# Reshaping a minibinder against tRNA (guanine-N(7)-)-methyltransferase

The target was tRNA (guanine-N(7)-)-methyltransferase from Bacillota, an enzyme that methylates a guanine in transfer RNA. Its binding site consisted mostly of loops and helices, with many lysines and arginines among aromatic residues and prolines.

Target sequence, possibly a single domain: MRLRNNPKAYDIMEENADFVILDPESHKGKYHQLFKENKPVFVEIGMGKGDFIYQNALKHPENNYIGIEKFPSVLAAAINKINKQEKLDNLKLMHYDALELLNVFEKGEIDHLFLNFSDPWPKKRHAKRRLTSPDFLNVYRQLLKKDGLIEFKTDNRGLFEYSLQSVTENHYHLDYVSLDLHNSPEAEDNIMTEYERKFSVNGPIYKMILSDTMEKNNG

The starting binder was a 64-residue protein with five strands, rich in tyrosine and acidic residues.

Starting sequence: MDEYYYYYGTYTFGGQTYEVYIYIEYDEDDDEYIYIIIIYNLDDDSIYAYYIDDDGDVYVYEYR

Here is the predicted structure of the unmutated complex.
């Protein structure tokens, strides 16, 4: 059930159906058909204002990108921002709850995930809301193809420490870890979010890259 | 998909224009309401999220 006190955000989505997926569940198993070419599908969960996913789609035309945002007002802001820029055939957006993405994608339908600067939820009782908590990790494992990777960036030390423990306890391998991404060799290839550009001067950015050990060990 | 969402208003303050949205989430497992106030600054595109839990504690994050 929705309280629809402001239809403006949903009107903006409907007006931009050329790149906003209005019925995510209807494309289950068929997401490659939404794009001009059948390319690897990269997904950002919690896309925010869309700068990261847009820059990725622009820089990497060899991949297809889907940005997912839970809050309609935030997605509408991202749509308005993208409308001021060149339209990209390899970029789609959707409004959806990440815990329910098994209703949207078939098992193994996506190739890669990005989790950028997600809400840290500092209280222990709210740990299940963190995007690296066990329920989310179980959803990602099912969405990703066998060799799929998860990239996770944050400026929050507590969230990063929690995430290191959570992902390893839930059978993910740490393929890469940096406690200071912007001062590492990998900084050259890093695509920054808008938030990251504004606030990286305040402290280090932490990053990890993950793979599922169950899929990696036995196809 | 169950969500509670409404546009609270648009306000001008300090020469800038803000859109304010309120989301209410109910967590059945914990029997807890979470209030999420999204404040979008139309002039600089900043978005702040204010989370208010049942204890009345507020935490603030700039949304990316």

Every structure and binding effect described here was computed, not measured. Each design was made from the running best, initially the starting binder, and compared with it.

## 1. p.Glu32Ser and p.Glu62Trp

The variant with p.Glu32Ser and p.Glu62Trp was expected to bind the target about as well as the running best. In strand 3, binder Glu32 had formed a salt bridge with target Arg125 and a hydrogen bond with target His126, whereas serine only grazed the arginine. In strand 5, binder Trp62 gave up a salt bridge to target Lys198 but lay against target Glu194, Tyr195, Lys198 and Phe199. Broader packing and a new bridge from binder Asp54 to target Arg125 may have offset the losses. Neither change was kept.

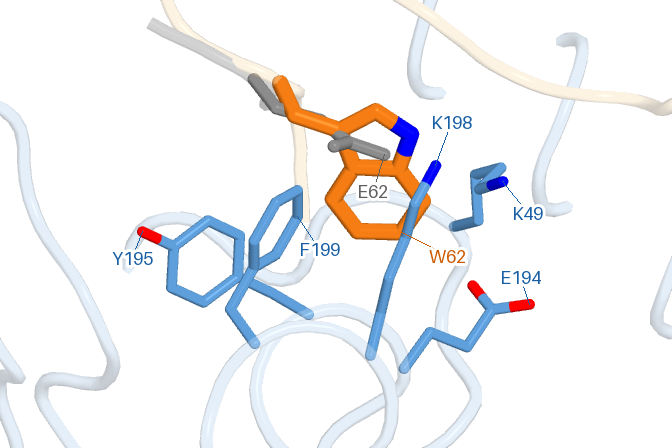
The p.Glu62Trp change, with the old side chain gray, the new one orange, and target residues including Tyr195, Lys198 and Phe199 blue. Dashes in these pictures mark polar contacts in a single prediction; the text counts only contacts that most of the models share.

## 2. p.Glu3Trp and p.Tyr7Thr

For p.Glu3Trp with p.Tyr7Thr, both in strand 1, the computed verdict was inconsequential. Binder Glu3 had paired with target Arg2, while the bulky, uncharged tryptophan merely brushed target Leu3. Binder Tyr7 had rested on target Asn6, and the shorter threonine found no lasting partner. These contacts with the target's N-terminal stretch therefore seemed dispensable. The running best stayed.

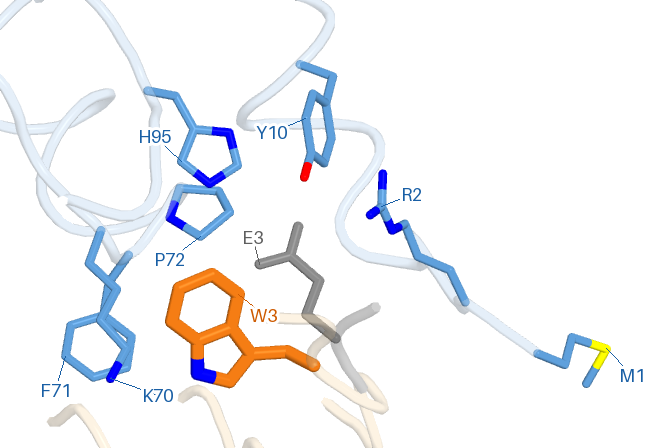
The p.Glu3Trp change near target Arg2, Lys70 and Phe71.

## 3. p.Tyr5Leu and p.Asp29Glu

The variant with p.Tyr5Leu and p.Asp29Glu was set against the running best, and its predicted binding was indistinguishable. In strand 1, binder Tyr5 had touched target Asn6 and Pro72, and leucine touched target Asn5 and Asn6. At binder loop position 29, glutamate preserved the salt bridge to target Lys128, as suited a change that added length but conserved charge. Both changes were dropped.

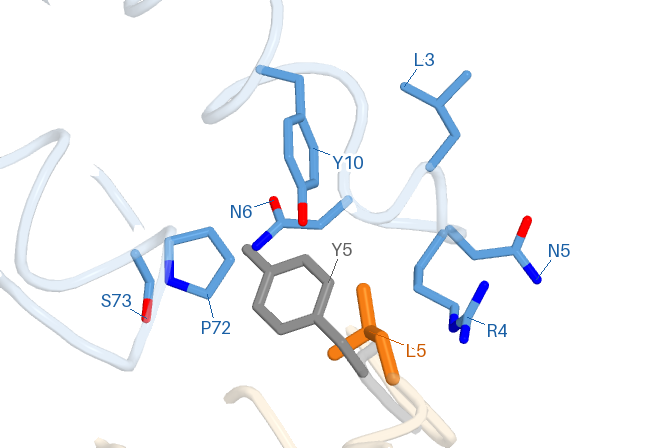
The p.Tyr5Leu change near target Asn5, Asn6 and Pro72.

## 4. p.Glu3Gln and p.Tyr4Ala

Modelling suggested that p.Glu3Gln with p.Tyr4Ala might leave the binder about as potent as the running best. Neutral glutamine at binder position 3 exchanged the salt bridge to target Arg2 for contact with target Phe71. Its strand 1 neighbour, Tyr4, had scarcely reached target Leu3, so alanine probably had little to lose. Neither change was carried forward.

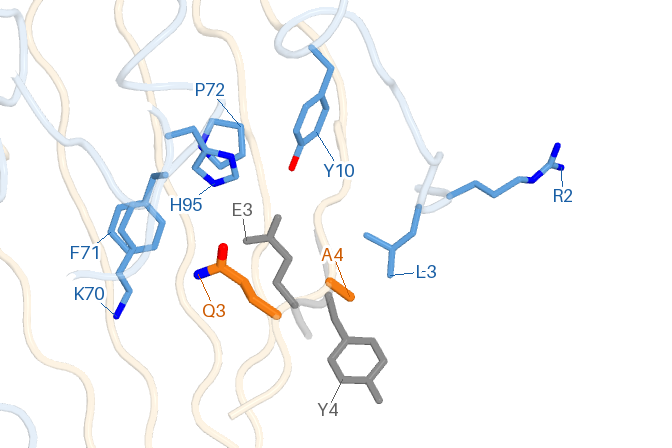
The p.Glu3Gln and p.Tyr4Ala changes near target Arg2, Leu3 and Phe71.

## 5. p.Glu3Leu

The short version for p.Glu3Leu: likely no change in predicted binding. Leucine could not pair with target Arg2 and instead leaned on target Lys70, whose long hydrocarbon stem can accommodate a nonpolar neighbour. Binder Ile38 also met target Phe71, while binder Tyr5 left target Asn6. The exchange appeared even, and the change was not adopted.

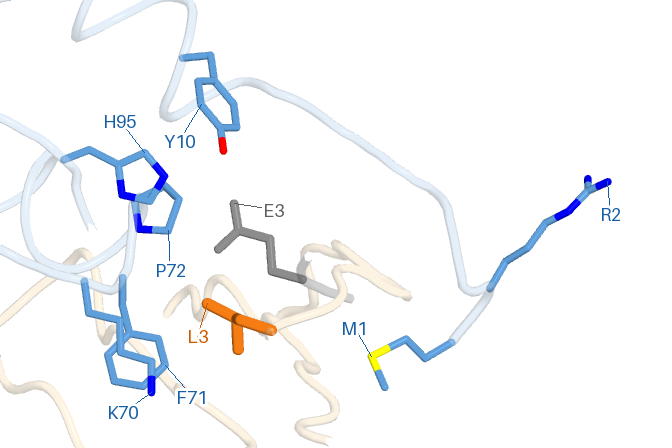
The p.Glu3Leu change near target Arg2, Lys70 and Phe71.

## 6. p.Glu19Gln

With p.Glu19Gln present, the binder's hold on the target was predicted to stay about the same. Binder Glu19, in strand 2, had formed a salt bridge with target Lys8, and the similarly sized but neutral glutamine made no stable contact. Surface salt bridges often contribute little because water competes for both partners, which may have applied here. The running best stood.

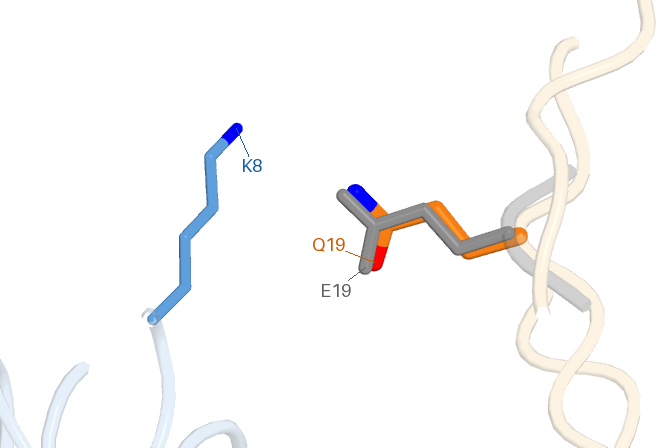
The p.Glu19Gln change near target Lys8.

## 7. p.Thr12Glu

The p.Thr12Glu variant was expected to bind about as tightly as the running best. Neither threonine nor glutamate at this strand 1 position engaged the target consistently. Extra negative charge without a partner apparently offered little, even against a basic site. The change was discarded.

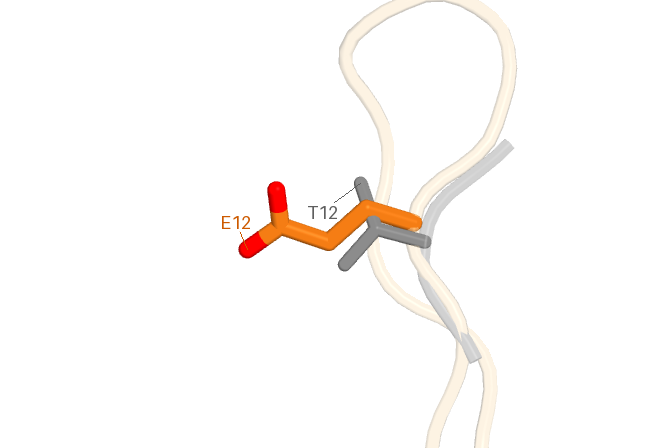
The p.Thr12Glu change, with no target residue close enough to draw.

## 8. p.Ile22Val and p.Tyr33Asp

The computed verdict on p.Ile22Val with p.Tyr33Asp was no appreciable effect. These binder positions, in strands 2 and 3, lacked persistent target contacts both before and after. Contacts shifted elsewhere, including a new salt bridge from binder Asp27 to target Arg129, without evident net benefit. Neither change was retained.

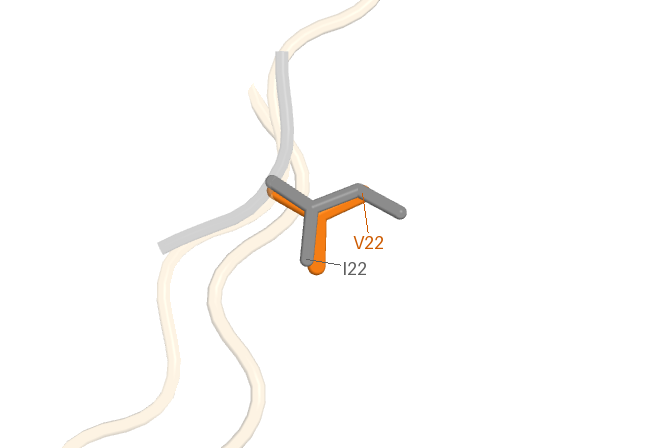
The p.Ile22Val change, with no target residue near enough to show.

## 9. p.Tyr5Leu

Set against the running best, p.Tyr5Leu alone gave comparable predicted binding. Leucine settled against target Leu3 in place of tyrosine's partners, target Asn6 and Pro72. It had found different partners in design 3, suggesting that this part of strand 1 had no single snug fit. The starting binder remained the running best.

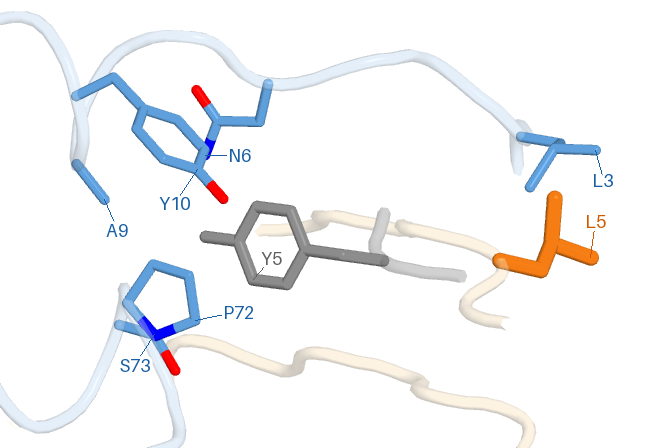
The p.Tyr5Leu change near target Leu3, Asn6 and Pro72.

## 10. p.Arg64His

Modelling indicated that p.Arg64His might render the binder more potent than the running best. The binder's C-terminal Arg64 had hydrogen-bonded to the backbone of target Lys49, Asn116, Phe117 and Ser118. Histidine kept the bonds to target Lys49 and Asn116 and nestled against target Asn116, Phe117 and Tyr195. Elsewhere, binder Ile38 gained contact with target Phe71 and Val74, while binder Tyr63 lost its hydrogen bond to target Glu69.

A compact, largely neutral ring may have suited these aromatic surroundings better than a long, charged chain, despite the hydrogen bonds given up. This design became the running best.

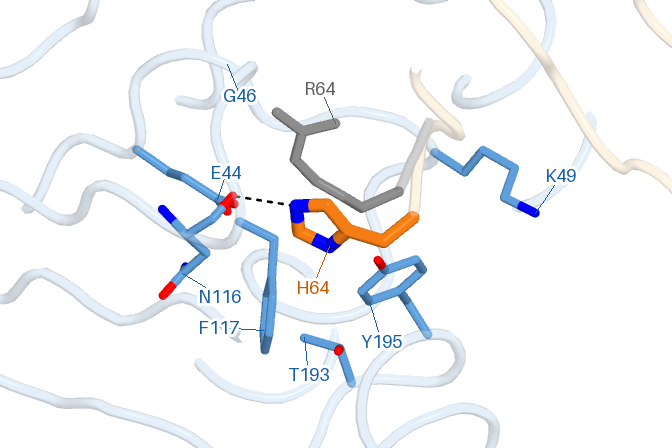
The p.Arg64His change near target Lys49, Asn116, Phe117 and Tyr195.

## 11. p.Tyr5Phe and p.Tyr63Ile

In short, the prediction for p.Tyr5Phe with p.Tyr63Ile was likely better binding. In the running best, binder Tyr5 had hydrogen-bonded to target Asn6 and Ser73. Phenylalanine, lacking the hydroxyl, lost those bonds but still lay against target Asn6 and Pro72, and its backbone hydrogen bond moved from target Asn5 to Leu3. In the binder's C-terminal loop, Ile63 kept tyrosine's contact with target Val74 but not that with target Phe71.

Both changes removed a hydroxyl, perhaps lowering the cost of shedding water, although neither could be credited separately. Both joined His64 in the running best.

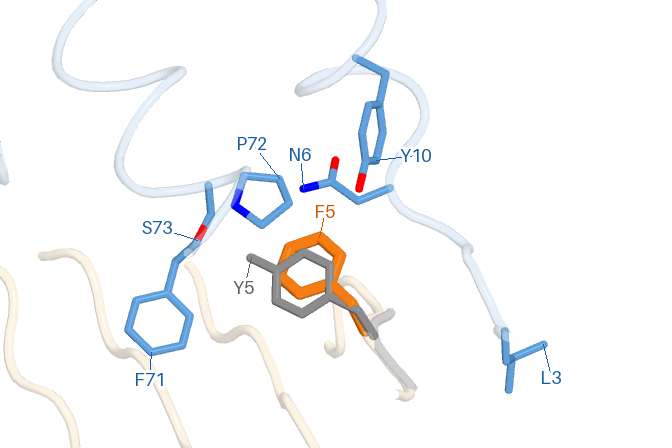
The p.Tyr5Phe change near target Leu3, Asn6, Pro72 and Ser73.

## 12. p.His64Arg

With p.His64Arg in place, the binder's hold was predicted to loosen. Like histidine, the restored arginine touched target Phe117 and Tyr195. It hydrogen-bonded to the backbone of target Gly46, Asn116 and Phe117 but lost the backbone link to target Lys49. The reversal agreed with design 10 and suggested that extra hydrogen bonds did not repay the cost of confining a flexible, charged side chain. Binder His64 stayed.

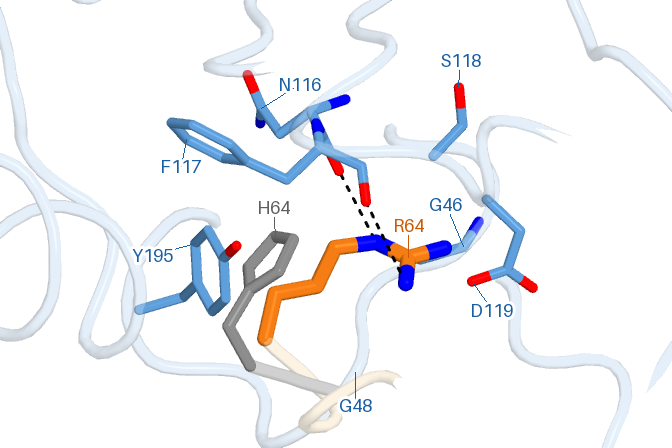
The p.His64Arg change near target Gly46, Asn116, Phe117 and Tyr195.

## 13. p.Phe5Arg and p.Ile34Val

The variant with p.Phe5Arg and p.Ile34Val was expected to bind less tightly than the running best. Arginine at binder position 5 lost the ring's packing against target Asn6 and Pro72 and only skimmed target Leu3. In strand 3, binder Val34 still met target Trp121 but traded target His126 for Arg129. Lost packing and added positive charge near a basic surface were plausible causes, though the smaller valine could also have contributed. Both changes were rejected.

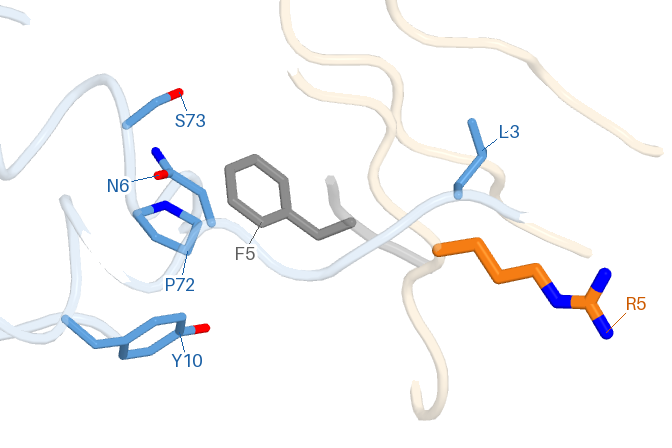
The p.Phe5Arg change near target Leu3, Asn6 and Pro72.

## 14. p.Glu3Leu and p.Tyr8Glu

For p.Glu3Leu with p.Tyr8Glu, both in strand 1, the computed verdict was beneficial. Binder Glu3 had paired with target Arg2 but also sat near the like-charged target Asp97. Leucine removed both interactions and rested on target Phe71. Binder Glu8 reached target Lys8, where tyrosine had made no lasting contact, although no salt bridge was seen. Farther away, binder His64 gained contacts with target Gly46 and Met47.

Reduced repulsion and better charge matching may have helped. Leucine alone had made no clear difference in design 5, on an earlier background, so the gain could be assigned only to the pair. Both entered the running best.

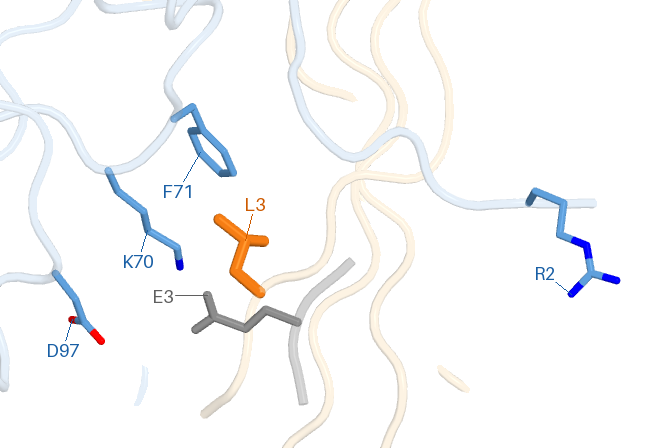
The p.Glu3Leu change near target Arg2, Phe71 and Asp97.

## 15. p.Tyr6Ile

When the p.Tyr6Ile variant was compared with the running best, its modelled binding was indistinguishable. Binder Tyr6, in strand 1, had leaned on target Leu3, whereas isoleucine had no regular partner. That contact had also vanished in designs 4 and 10 without a net penalty, so it was probably minor. The change was not kept.

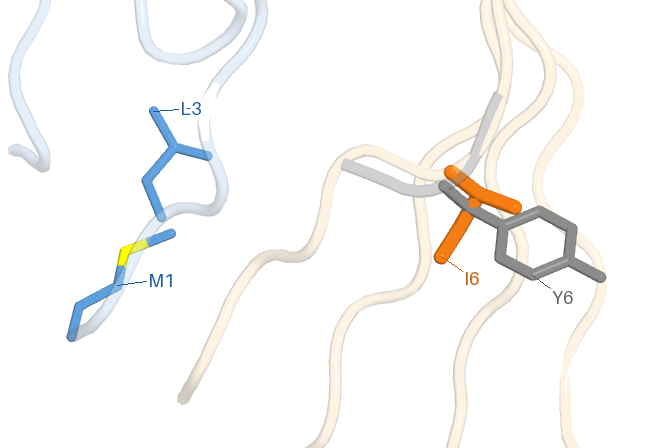
The p.Tyr6Ile change near target Met1 and Leu3.

## 16. p.Asp53Glu

By prediction, p.Asp53Glu might have left the binder equally potent. In strand 4, either acid formed salt bridges with target Lys123 and Arg125 and touched target His126. The flexible basic side chains presumably accommodated glutamate's extra length, which added packing against target Lys123. Binder Tyr59 meanwhile lost its hydrogen bond to that lysine. The running best was unchanged.

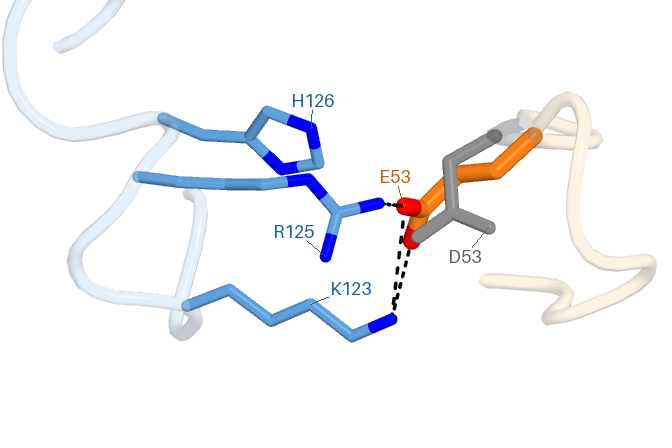
The p.Asp53Glu change near target Lys123, Arg125 and His126.

## 17. p.Glu19Asn and p.Asp53Glu

The short version for p.Glu19Asn with p.Asp53Glu: likely worse predicted binding. Binder Glu53 kept the same salt bridges as in design 16. Binder Glu19 had by now only a glancing contact with target Lys8, and asparagine had no steady one.

Since p.Asp53Glu alone had been tolerated, the loss pointed to asparagine or to the combination. The contacts did not readily explain it. Asparagine's low preference for strands was one possibility, consistent with glutamine being tolerated in design 6. Neither change was kept.

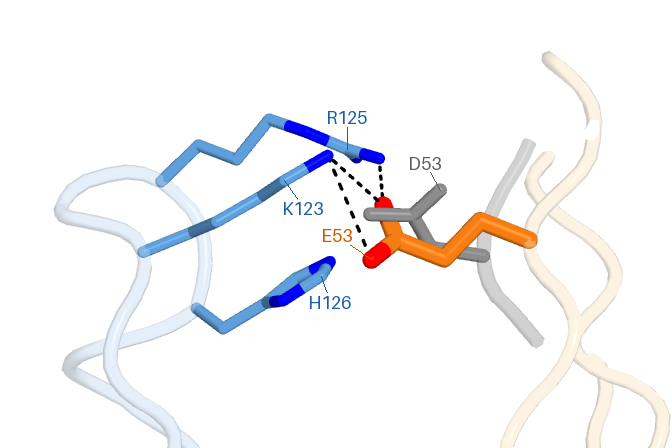
The p.Asp53Glu change beside target Lys123, Arg125 and His126.

## 18. p.Tyr6Glu and p.Tyr59Phe

With p.Tyr6Glu and p.Tyr59Phe present, the binder's grip was predicted to hold steady. Binder Glu6 retained only a trace of tyrosine's contact with target Leu3. In strand 5, binder Phe59 lost the hydrogen bond to target Lys123 but still lay against target Pro122 and Lys123, and also reached target His126. The hydroxyl thus seemed expendable, though new contacts elsewhere could have masked a cost. Neither change was carried forward.

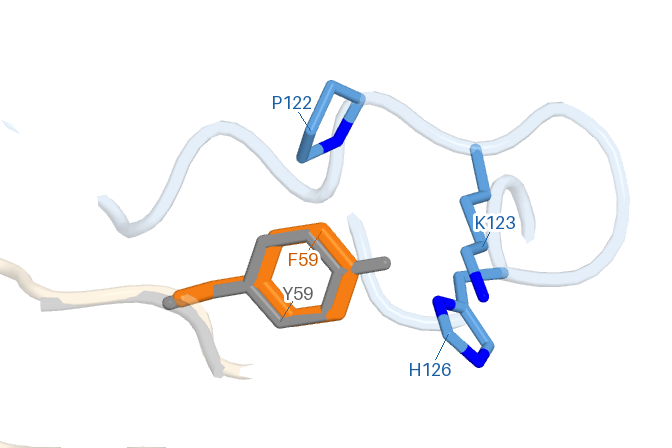
The p.Tyr59Phe change near target Pro122, Lys123 and His126.

## The final design and what the predictions favored

Design 14 was the overall best, with predicted binding far better than that of the starting binder. It carried p.Glu3Leu, p.Tyr5Phe, p.Tyr8Glu, p.Tyr63Ile and p.Arg64His.

Final sequence: MDLYFYYEGTYTFGGQTYEVYIYIEYDEDDDEYIYIIIIYNLDDDSIYAYYIDDDGDVYVYEIH

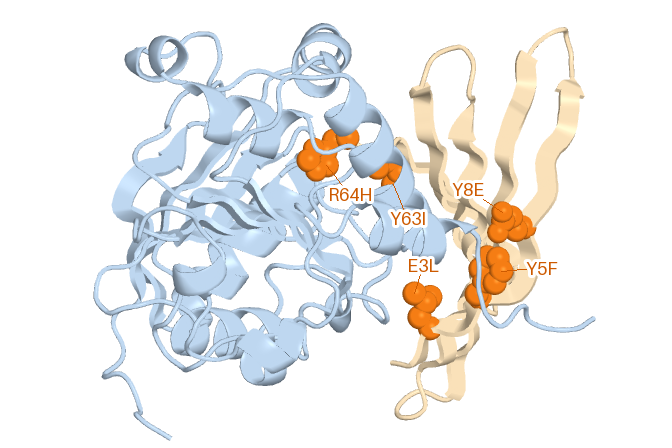
The whole final complex, with the target pale blue, the binder pale orange and the side chains that differ from the start as orange spheres.

The modelled interface combined nonpolar packing with charge pairing. Binder Tyr23, Ile36 and Ile38 gathered around target Phe71, while binder Tyr51, Tyr59 and Tyr61 covered the target loop from Asp119 to Lys123. Acids at binder positions 25, 27, 30, 32, 53, 55 and 57 met target Lys70, Lys123, Arg125, Lys128 and Arg129. Most of these positions were never varied, so their importance was inferred from structure alone.

The clearest predicted preference was for histidine over arginine at binder position 64, beside target Phe117 and Tyr195. The predictions also favored two binder pairs: aromatic Phe5 with aliphatic Ile63, and nonpolar Leu3 with acidic Glu8. They were indifferent to the changes tried at binder positions 6 and 12, and to the length of the acid at 53 when changed alone. They favored avoiding arginine at 64, arginine at 5 combined with valine at 34, and asparagine at 19 combined with glutamate at 53.